# Side-chain swaps in a minibinder against an archaeal fasciclin domain protein

The target is a fasciclin domain protein from Euryarchaeota, possibly one domain of a longer chain.

Target sequence: MKNIIETILDMGNFNTFVEAVKIASLKDFLTSTGPLTVFVPQDSAFASIDEEELNSLLKNNAKLEETLKFHIVSGKYTISDLIKIAEMKKEEKNKLTTLNGKEVALSPTILCFCANDLETVKLENSTVLMPDISCSNGILHVMDKVLIPK

Starting design, an 80-residue minibinder: DSRRAAIEEAKRILREMLRELDEGGDSEKLARKMDRAAMIALDALKRSRSYRKVQYAAAAMRKGLSRLPIEWFLRVLDEQ

Folding the sequences together gives this model.
């Protein structure tokens, strides 16, 4: 079974995220024992970021590291685990603490498939599109937007 | 058996979709093909742990044109 980095490289379509990980020197961390949960934005997720803003982010290693760590949570969280957290009624309990120390808010949402509703979650304004990709050191969830710390 | 035939038919549709996407495919037509491939595969996968993965891949296709849901769906079917 492949680790998180090997899985992202094998699947393709995560080239911008991989480049960012290399710039921030987080590759070794993402190959560590874990368990880690990583919310990985696909390449198309970066198209919603202004080109000047993205370039500025990629040139600022400290800010880039903080942003990438906002996509990482210690522990293994399946989509079922995330939905349970997102459905908690107390606002302070519908959050996860990310690797940069900041909290990300979870809310429940749906995806449509053949007129049926498929449960998923949003992290802030980003939706988990393809959850539960198993890796040797954790789990990946594919996101439609980049998570930007506030 | 008929499960294997359904899985191979779904794979054929998905590989056709990758070619159409590379040729500048229409998003609505590709979404409909994804739904057809999913319905064929889901019937064969009713008792499989992969059932939900196929549902998510099909739903993701409607969020915008991308190779990723198609390639992921193929990988899920290859594990059968």
């Amino acid at each position: 079974m492949k680790n998180i980095i090997e899985t992202i490289l094998d699947m393709g379509n995560f080239n911008t995220f991989v480049e960012a990980v290399k710039i921030a020197s987080l590759k070794d961390f993402l190959t560590s024992t874990g368990p880690l949960t990583v919310f990985v934005p696909q390449d198309s997720a970066f198209a919603s970021i202004d080109e000047e803003e993205l370039n500025s982010l990629l040139k600022n290693n400290a800010k880039l590291e903080e942003t990438l760590k906002f996509h990482i949570v210690s522990g293994k969280y399946t989509i079922s685990d995330l939905i349970k957290i997102a459905e908690m009624k107390k606002e302070e309990k519908n959050k996860l603490t990310t690797l940069n120390g900041k909290e990300v808010a979870l809310s429940p949402t749906i995806l449509c498939f053949c007129a049926n509703d498929l449960e998923t979650v949003k992290l802030e304004n980003s939706t988990v599109l393809m959850p539960d990709i198993s890796c040797s050191n954790g789990i990946l969830h594919v996101m439609d937007k980049v998570l930007i710390p506030k | 058996d008929s499960r294997r035939a359904a899985i191979e038919e779904a794979k054929r549709i998905l590989r056709e979709m990758l070619r159409e996407l590379d040729e500048g495919g229409d998003s609505e037509k590709l979404a409909r093909k994804m739904d057809r491939a999913a319905m064929i595969a889901l019937d064969a996968l009713k008792r499989s742990r992969s059932y939900r993965k196929v549902q998510y891949a099909a739903a993701a296709m409607r969020k915008g044109l991308s190779r990723l849901p198609i390639e992921w769906f193929l990988r899920v079917l290859d594990e059968q």

The site on the target includes a nonpolar surface made of Leu111, Phe113, Leu118, Leu129, Met130 and Pro131, which faces binder helix 3. Binder helix 4 meets Met130 as well, along with a more mixed surface that includes Asp10, Met11, Asn13, Phe14, Gln42 and Ile133. All structures and binding outcomes here come from computational prediction, and none is measured. Each design makes its swaps in the current lead, the best binder so far, beginning with the starting design.

1. With Q55H and R75E, the design is predicted to bind far worse than the current lead. Binder Gln55 rests against target Phe113 and Leu118, whereas histidine keeps only Leu118. Binder Arg75 forms a salt bridge with target Asp10 and hydrogen-bonds to its backbone, while glutamate finds no lasting partner. Placing one acid near another may be costly, but the effects of the swaps cannot be separated.

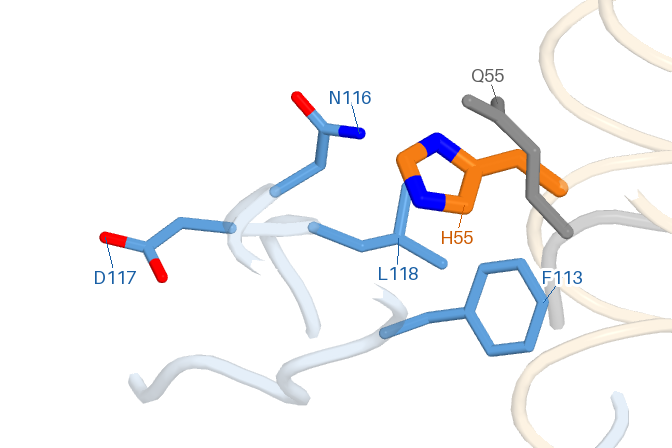
Q55H is shown near target Phe113 and Leu118, with the old side chain gray, the new one orange and target residues blue. These views use one predicted model apiece and draw its polar contacts as dashes; a bond that most other predictions lack is treated as absent in the text.

2. R62K and L68F weaken predicted binding. Binder position 62 only grazes the target with either residue. Binder Leu68 sits among target Asn13, Phe14, Gln42, Met130 and Val142; phenylalanine trades Gln42 for Met11, and binder Glu71 loses its hydrogen bond to target Asn13. The ring may be too bulky for this spot.

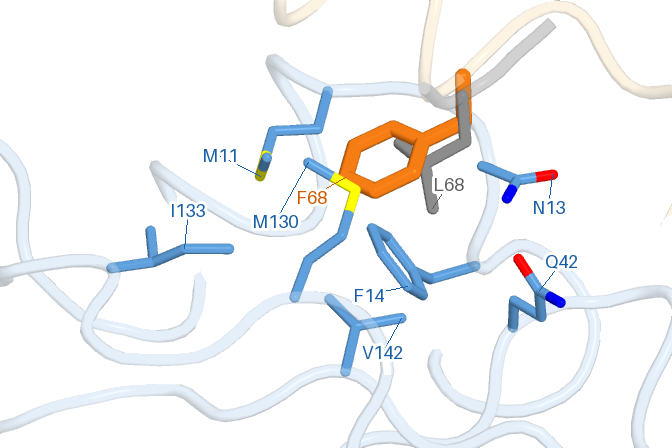
L68F is shown among target Met11, Asn13, Phe14, Gln42 and Met130.

3. After Q55V and R75M, predicted binding is much weaker. Binder Val55 touches target Asn116 and Leu118 but leaves Phe113, and Met75 gives up the interactions with target Asp10. Methionine is neutral, so charge repulsion cannot explain this drop. Losing the glutamine, the positive charge or both is a more plausible cause.

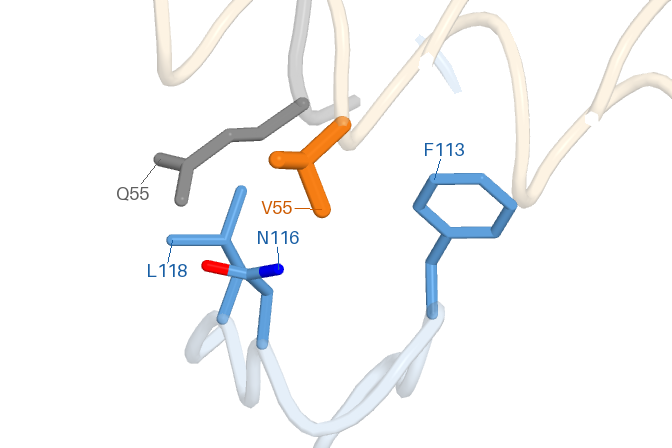
Q55V appears beside target Phe113, Asn116 and Leu118.

4. S66A and R75K leave predicted binding about the same, and the lead is kept. Alanine removes the hydrogen bond from binder Ser66 to target Gln42, and lysine does not hold on to target Asp10. Neither link seems essential, although new contacts from binder Leu65 to target Gln42 and Met130 may compensate.

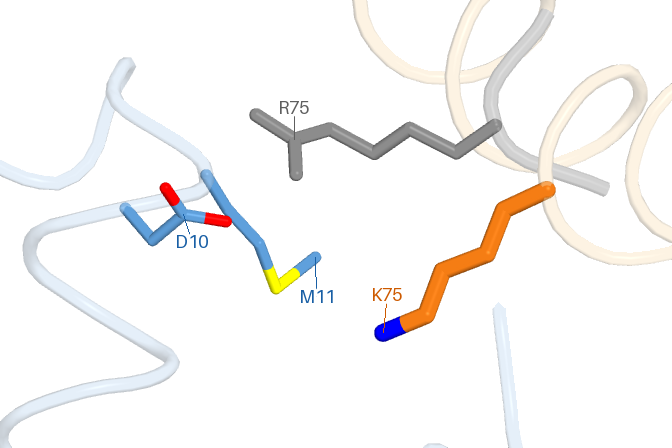
R75K is drawn with target Asp10 and Met11.

5. The design carrying K63L and E71N is predicted to bind worse. Binder Lys63 lies across target Leu111 and Leu129, while the shorter leucine reaches only Leu129. Binder Asn71 lacks the hydrogen bond that Glu71 makes to target Asn13. Both swaps shorten a side chain, so lost reach could be the problem.

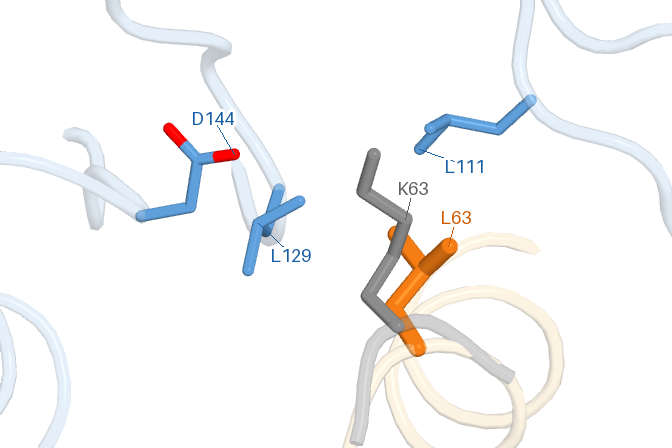
K63L is shown with target Leu111, Leu129 and Asp144.

6. With Y56F and A60S, predicted binding is essentially unchanged, and neither swap is adopted. Without its hydroxyl, the ring at binder position 56 cannot hydrogen-bond to the backbone of target Glu119, but it stays on Leu118 and Pro131 and adds Leu111. Binder position 60 shifts from target Met130 to Leu129. The ring's packing may matter more than its hydrogen bond.

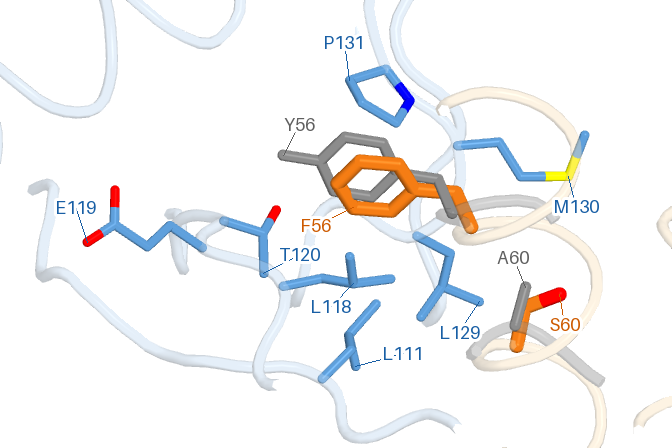
Y56F and A60S appear with target Leu111, Leu118, Glu119, Leu129, Met130 and Pro131.

7. Pairing Y56F with S66H gives weaker predicted binding. Binder Phe56 again keeps its packing, but His66 makes no stable contact in place of the serine's bond to target Gln42. Nearby, binder Leu68 and Glu71 let go of target Asn13. Design 6 tolerates Y56F, which casts suspicion on histidine, yet design 4 loses these same nearby contacts harmlessly, so they do not explain the result.

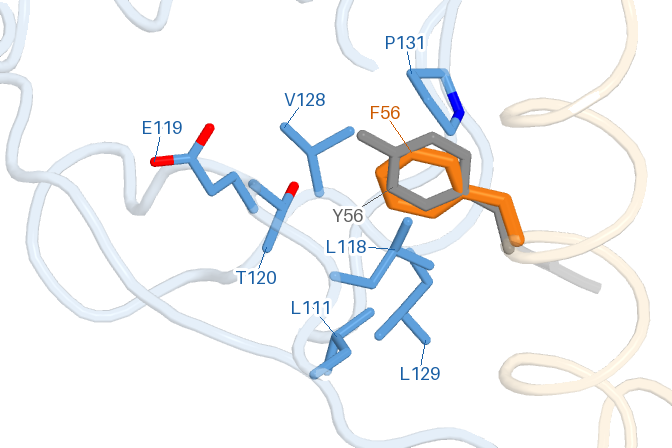
Y56F is drawn among target Leu111, Leu118, Glu119, Thr120 and Pro131.

8. R52K and Y56W produce a design predicted to bind worse. Binder position 52 only brushes target Leu118, before and after. Binder Trp56 spreads onto target Leu111, Thr120 and Leu129 but loses the Glu119 backbone bond, and binder Gln55 leaves target Phe113. The larger ring touches more of the target, yet it may disturb how helix 3 sits.

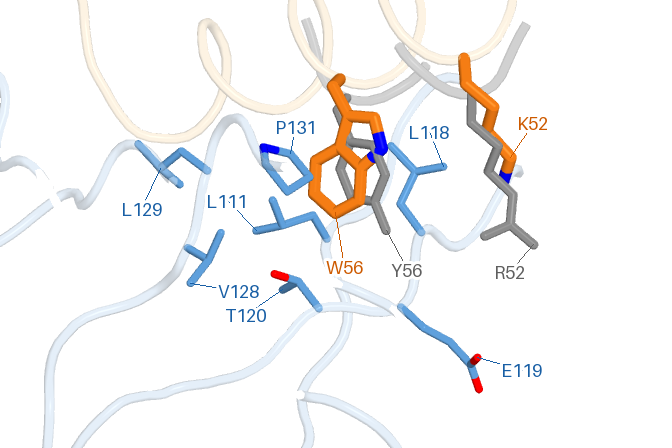
Y56W and R52K are shown near target Leu111, Leu118, Thr120, Leu129 and Pro131.

9. L68A and W72Y produce a design predicted to bind better, and it becomes the current lead. Binder Ala68 keeps only target Asn13 and Phe14. Binder Tyr72 retains the tryptophan's contacts with target Met130 and Ile133, leaves Met11, and settles against Pro131, hydrogen-bonding to its backbone. Hydrogen bonds also appear from binder Lys53 to the target Asp132 backbone and from binder Ser66 to target Asn13, while helix 2 loses touch with target Cys114. Smaller side chains may let the binder seat more favorably, though neither swap can be credited alone.

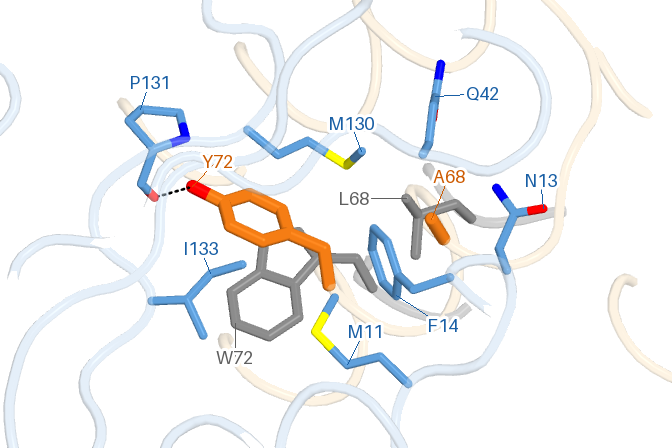
L68A and W72Y appear with target Asn13, Phe14, Met130, Pro131 and Ile133.

10. With R62P and A68E, predicted binding is far weaker than for the new lead. Binder Arg62 hardly meets the target, but proline probably distorts helix 3, which carries much of the interface. Binder Glu68 puts a charge against nonpolar target Phe14 and Met130, and binder Ser66 loses its bond to target Asn13. Either swap could account for the drop.

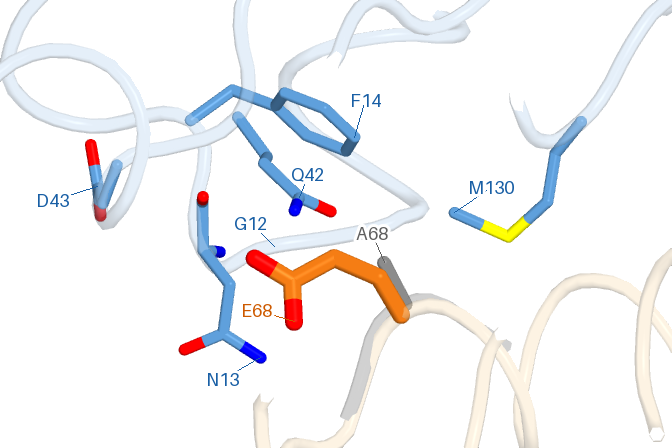
A68E is shown among target Asn13, Phe14, Gln42 and Met130.

11. L42E together with Y72L weakens predicted binding. In binder helix 2, Leu42 leans on target Phe113, a contact that glutamate gives up. Binder Leu72 touches target Met11 and Met130 but loses Pro131, Ile133 and the backbone hydrogen bond. Being hydrophobic may not be enough at position 72, although the helix 2 swap could also contribute.

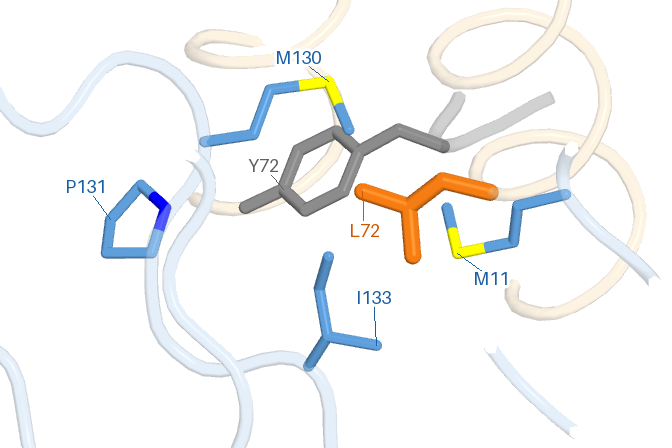
Y72L is drawn with target Met11, Met130, Pro131 and Ile133.

12. After A59H and G64E, predicted binding is much stronger, and this design becomes the current lead. Binder Ala59 only skims the target, whereas histidine packs against target Leu111. In the binder loop, Gly64 has no regular partner, but glutamate hydrogen-bonds to target Ser44. Binder Tyr56 also gains target Ile79, and binder Arg67 gains target Met11 and Gly12, while binder Leu42, Gln55 and Ala58 all leave target Phe113. The pair seems to shift the binder's grip away from Phe113, with each swap's share unknown.

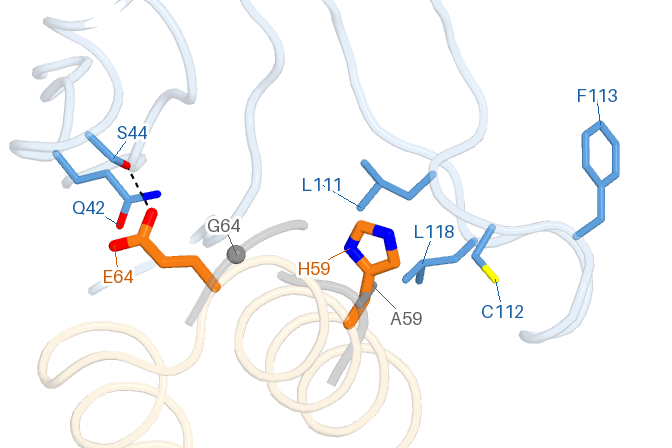
A59H and G64E are shown with target Gln42, Ser44, Leu111 and Phe113.

13. The design with R52V and Y56F is predicted to bind about as well as the lead, which stays in place. Binder Val52 has less hold on target Leu118 than arginine does. Binder Phe56 loses target Ile79 and the Glu119 bond but keeps Leu111, Leu118 and Pro131, and the binder's contacts with target Phe113 return. As in design 6, the hydroxyl looks dispensable.

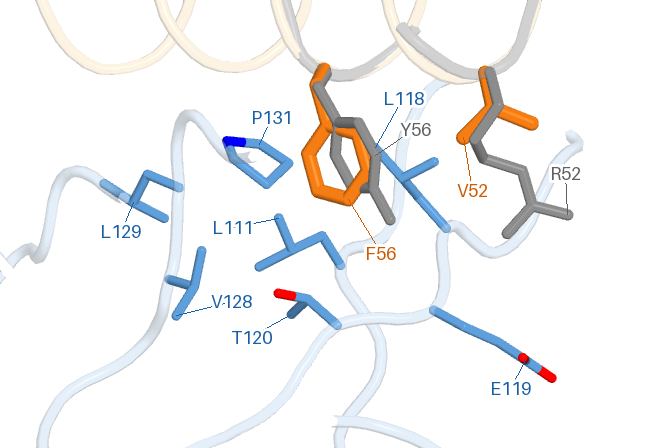
Y56F and R52V appear near target Leu111, Leu118, Glu119 and Pro131.

14. A68D and Y72F make predicted binding far weaker. Binder Asp68 hydrogen-bonds to the backbone of target Asn13 but moves off Phe14 toward Met11. Binder Phe72 preserves the ring's packing without the bond to target Pro131, and binder Lys53 loses its bond to target Asp132. This hydroxyl may matter more than the one at position 56, but an acid at position 68 also accompanies the large drop in design 10.

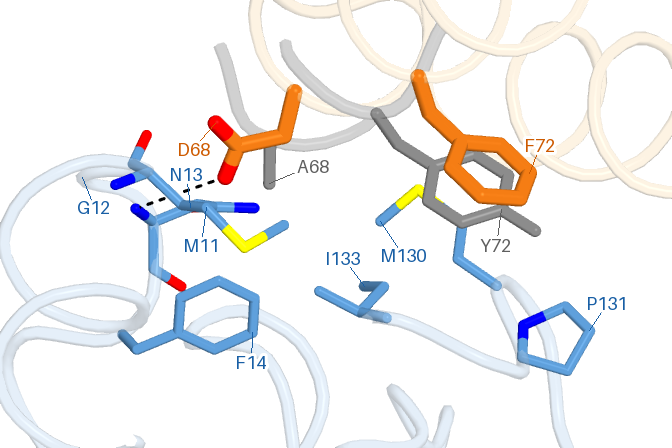
A68D and Y72F are drawn with target Met11, Asn13, Phe14, Met130 and Pro131.

15. With K53F and E64R, the design is predicted to bind far worse. Binder Phe53 lies against target Ile79, Pro131 and Asp132, but its ring cannot supply the lysine's hydrogen bond. Binder Arg64 likewise touches target Ser44 without bonding to it. New polar links elsewhere, including a salt bridge from binder Lys63 to target Asp144, do not rescue the design, suggesting that one or both of the original bonds are valuable.

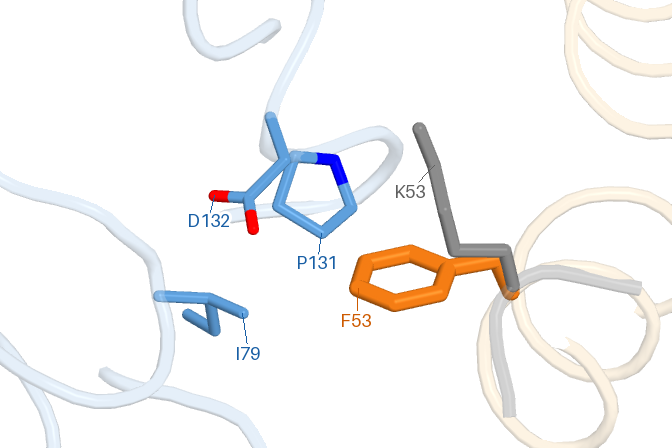
K53F is shown beside target Ile79, Pro131 and Asp132.

16. R67G and A68V make little difference to predicted binding and are not carried forward. Glycine gives up the contacts of binder Arg67 with target Met11 and Gly12. Binder Val68 keeps target Asn13 and Phe14 and adds Gln42 and Met130. Both positions lose their backbone bonds to target Asn13. A small nonpolar residue seems acceptable at position 68, though a gain from one swap could mask a loss from the other.

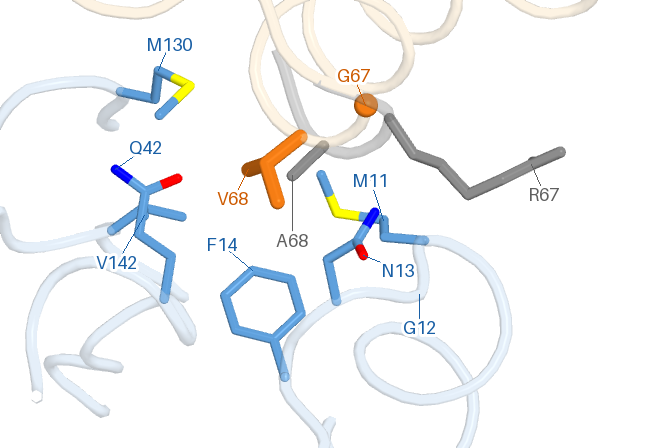
A68V and R67G appear among target Met11, Gly12, Asn13, Phe14 and Met130.

17. A68F and W at position 72, the swap Y72W, give much weaker predicted binding. Binder Phe68 adds target Met11 and Met130, while Trp72 loses both the packing and the hydrogen bond with target Pro131. Binder Arg67 comes away from target Met11, Gly12 and Asn13. In keeping with designs 2 and 9, extra bulk at these positions probably keeps helix 4 from seating well.

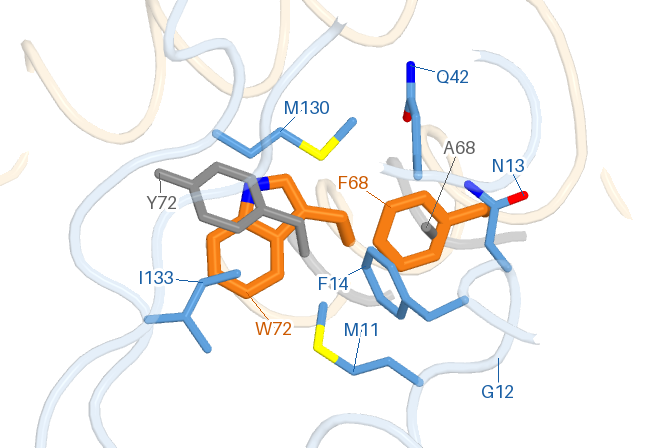
A68F and Y72W are shown with target Met11, Asn13, Phe14, Met130 and Pro131.

The best overall is design 12, which carries L68A, W72Y, A59H and G64E. It is predicted to bind far better than the starting design, and its interface is modelled with confidence.

Final sequence: DSRRAAIEEAKRILREMLRELDEGGDSEKLARKMDRAAMIALDALKRSRSYRKVQYAAHAMRKELSRAPIEYFLRVLDEQ

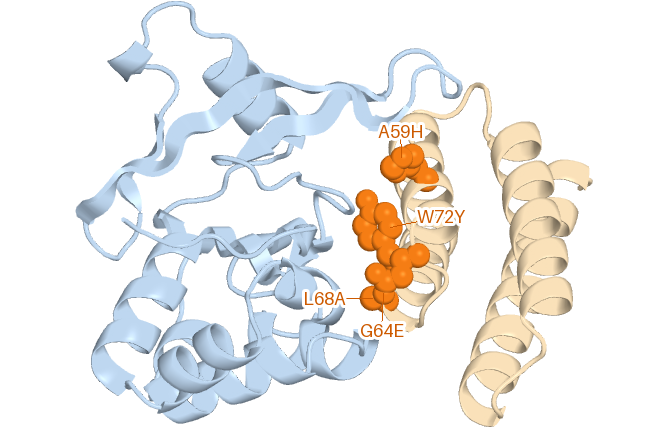
The final complex is shown with the target pale blue, the binder pale orange and the side chains that differ from the start as orange spheres.

On binder helix 3, the predictions favor tyrosine or phenylalanine at position 56, lying over target Leu111, Leu118 and Pro131. Around that ring, binder Gln55, His59, Ala60 and Lys63 cover target Leu118, Leu111, Met130 and Leu129, respectively. They also favor hydrogen-bonding side chains beside this nonpolar surface, with binder Lys53 reaching the target Asp132 backbone and binder Glu64 reaching target Ser44. Contact with target Phe113 appears optional.

On binder helix 4, the favored pattern is a small nonpolar residue at position 68, alanine or perhaps valine, against target Asn13 and Phe14. It goes with tyrosine at position 72, which covers target Met130 and Ile133 while bonding to the Pro131 backbone.

The predictions argue against acids or large rings at binder position 68, tryptophan at 56, proline within helix 3, and replacing Gln55 while removing the positive charge at 75. Because the swaps come in pairs, these single-position preferences remain inferences. Overall, predicted binding to this target favors side chains of fitting size and well-placed hydrogen bonds over added bulk.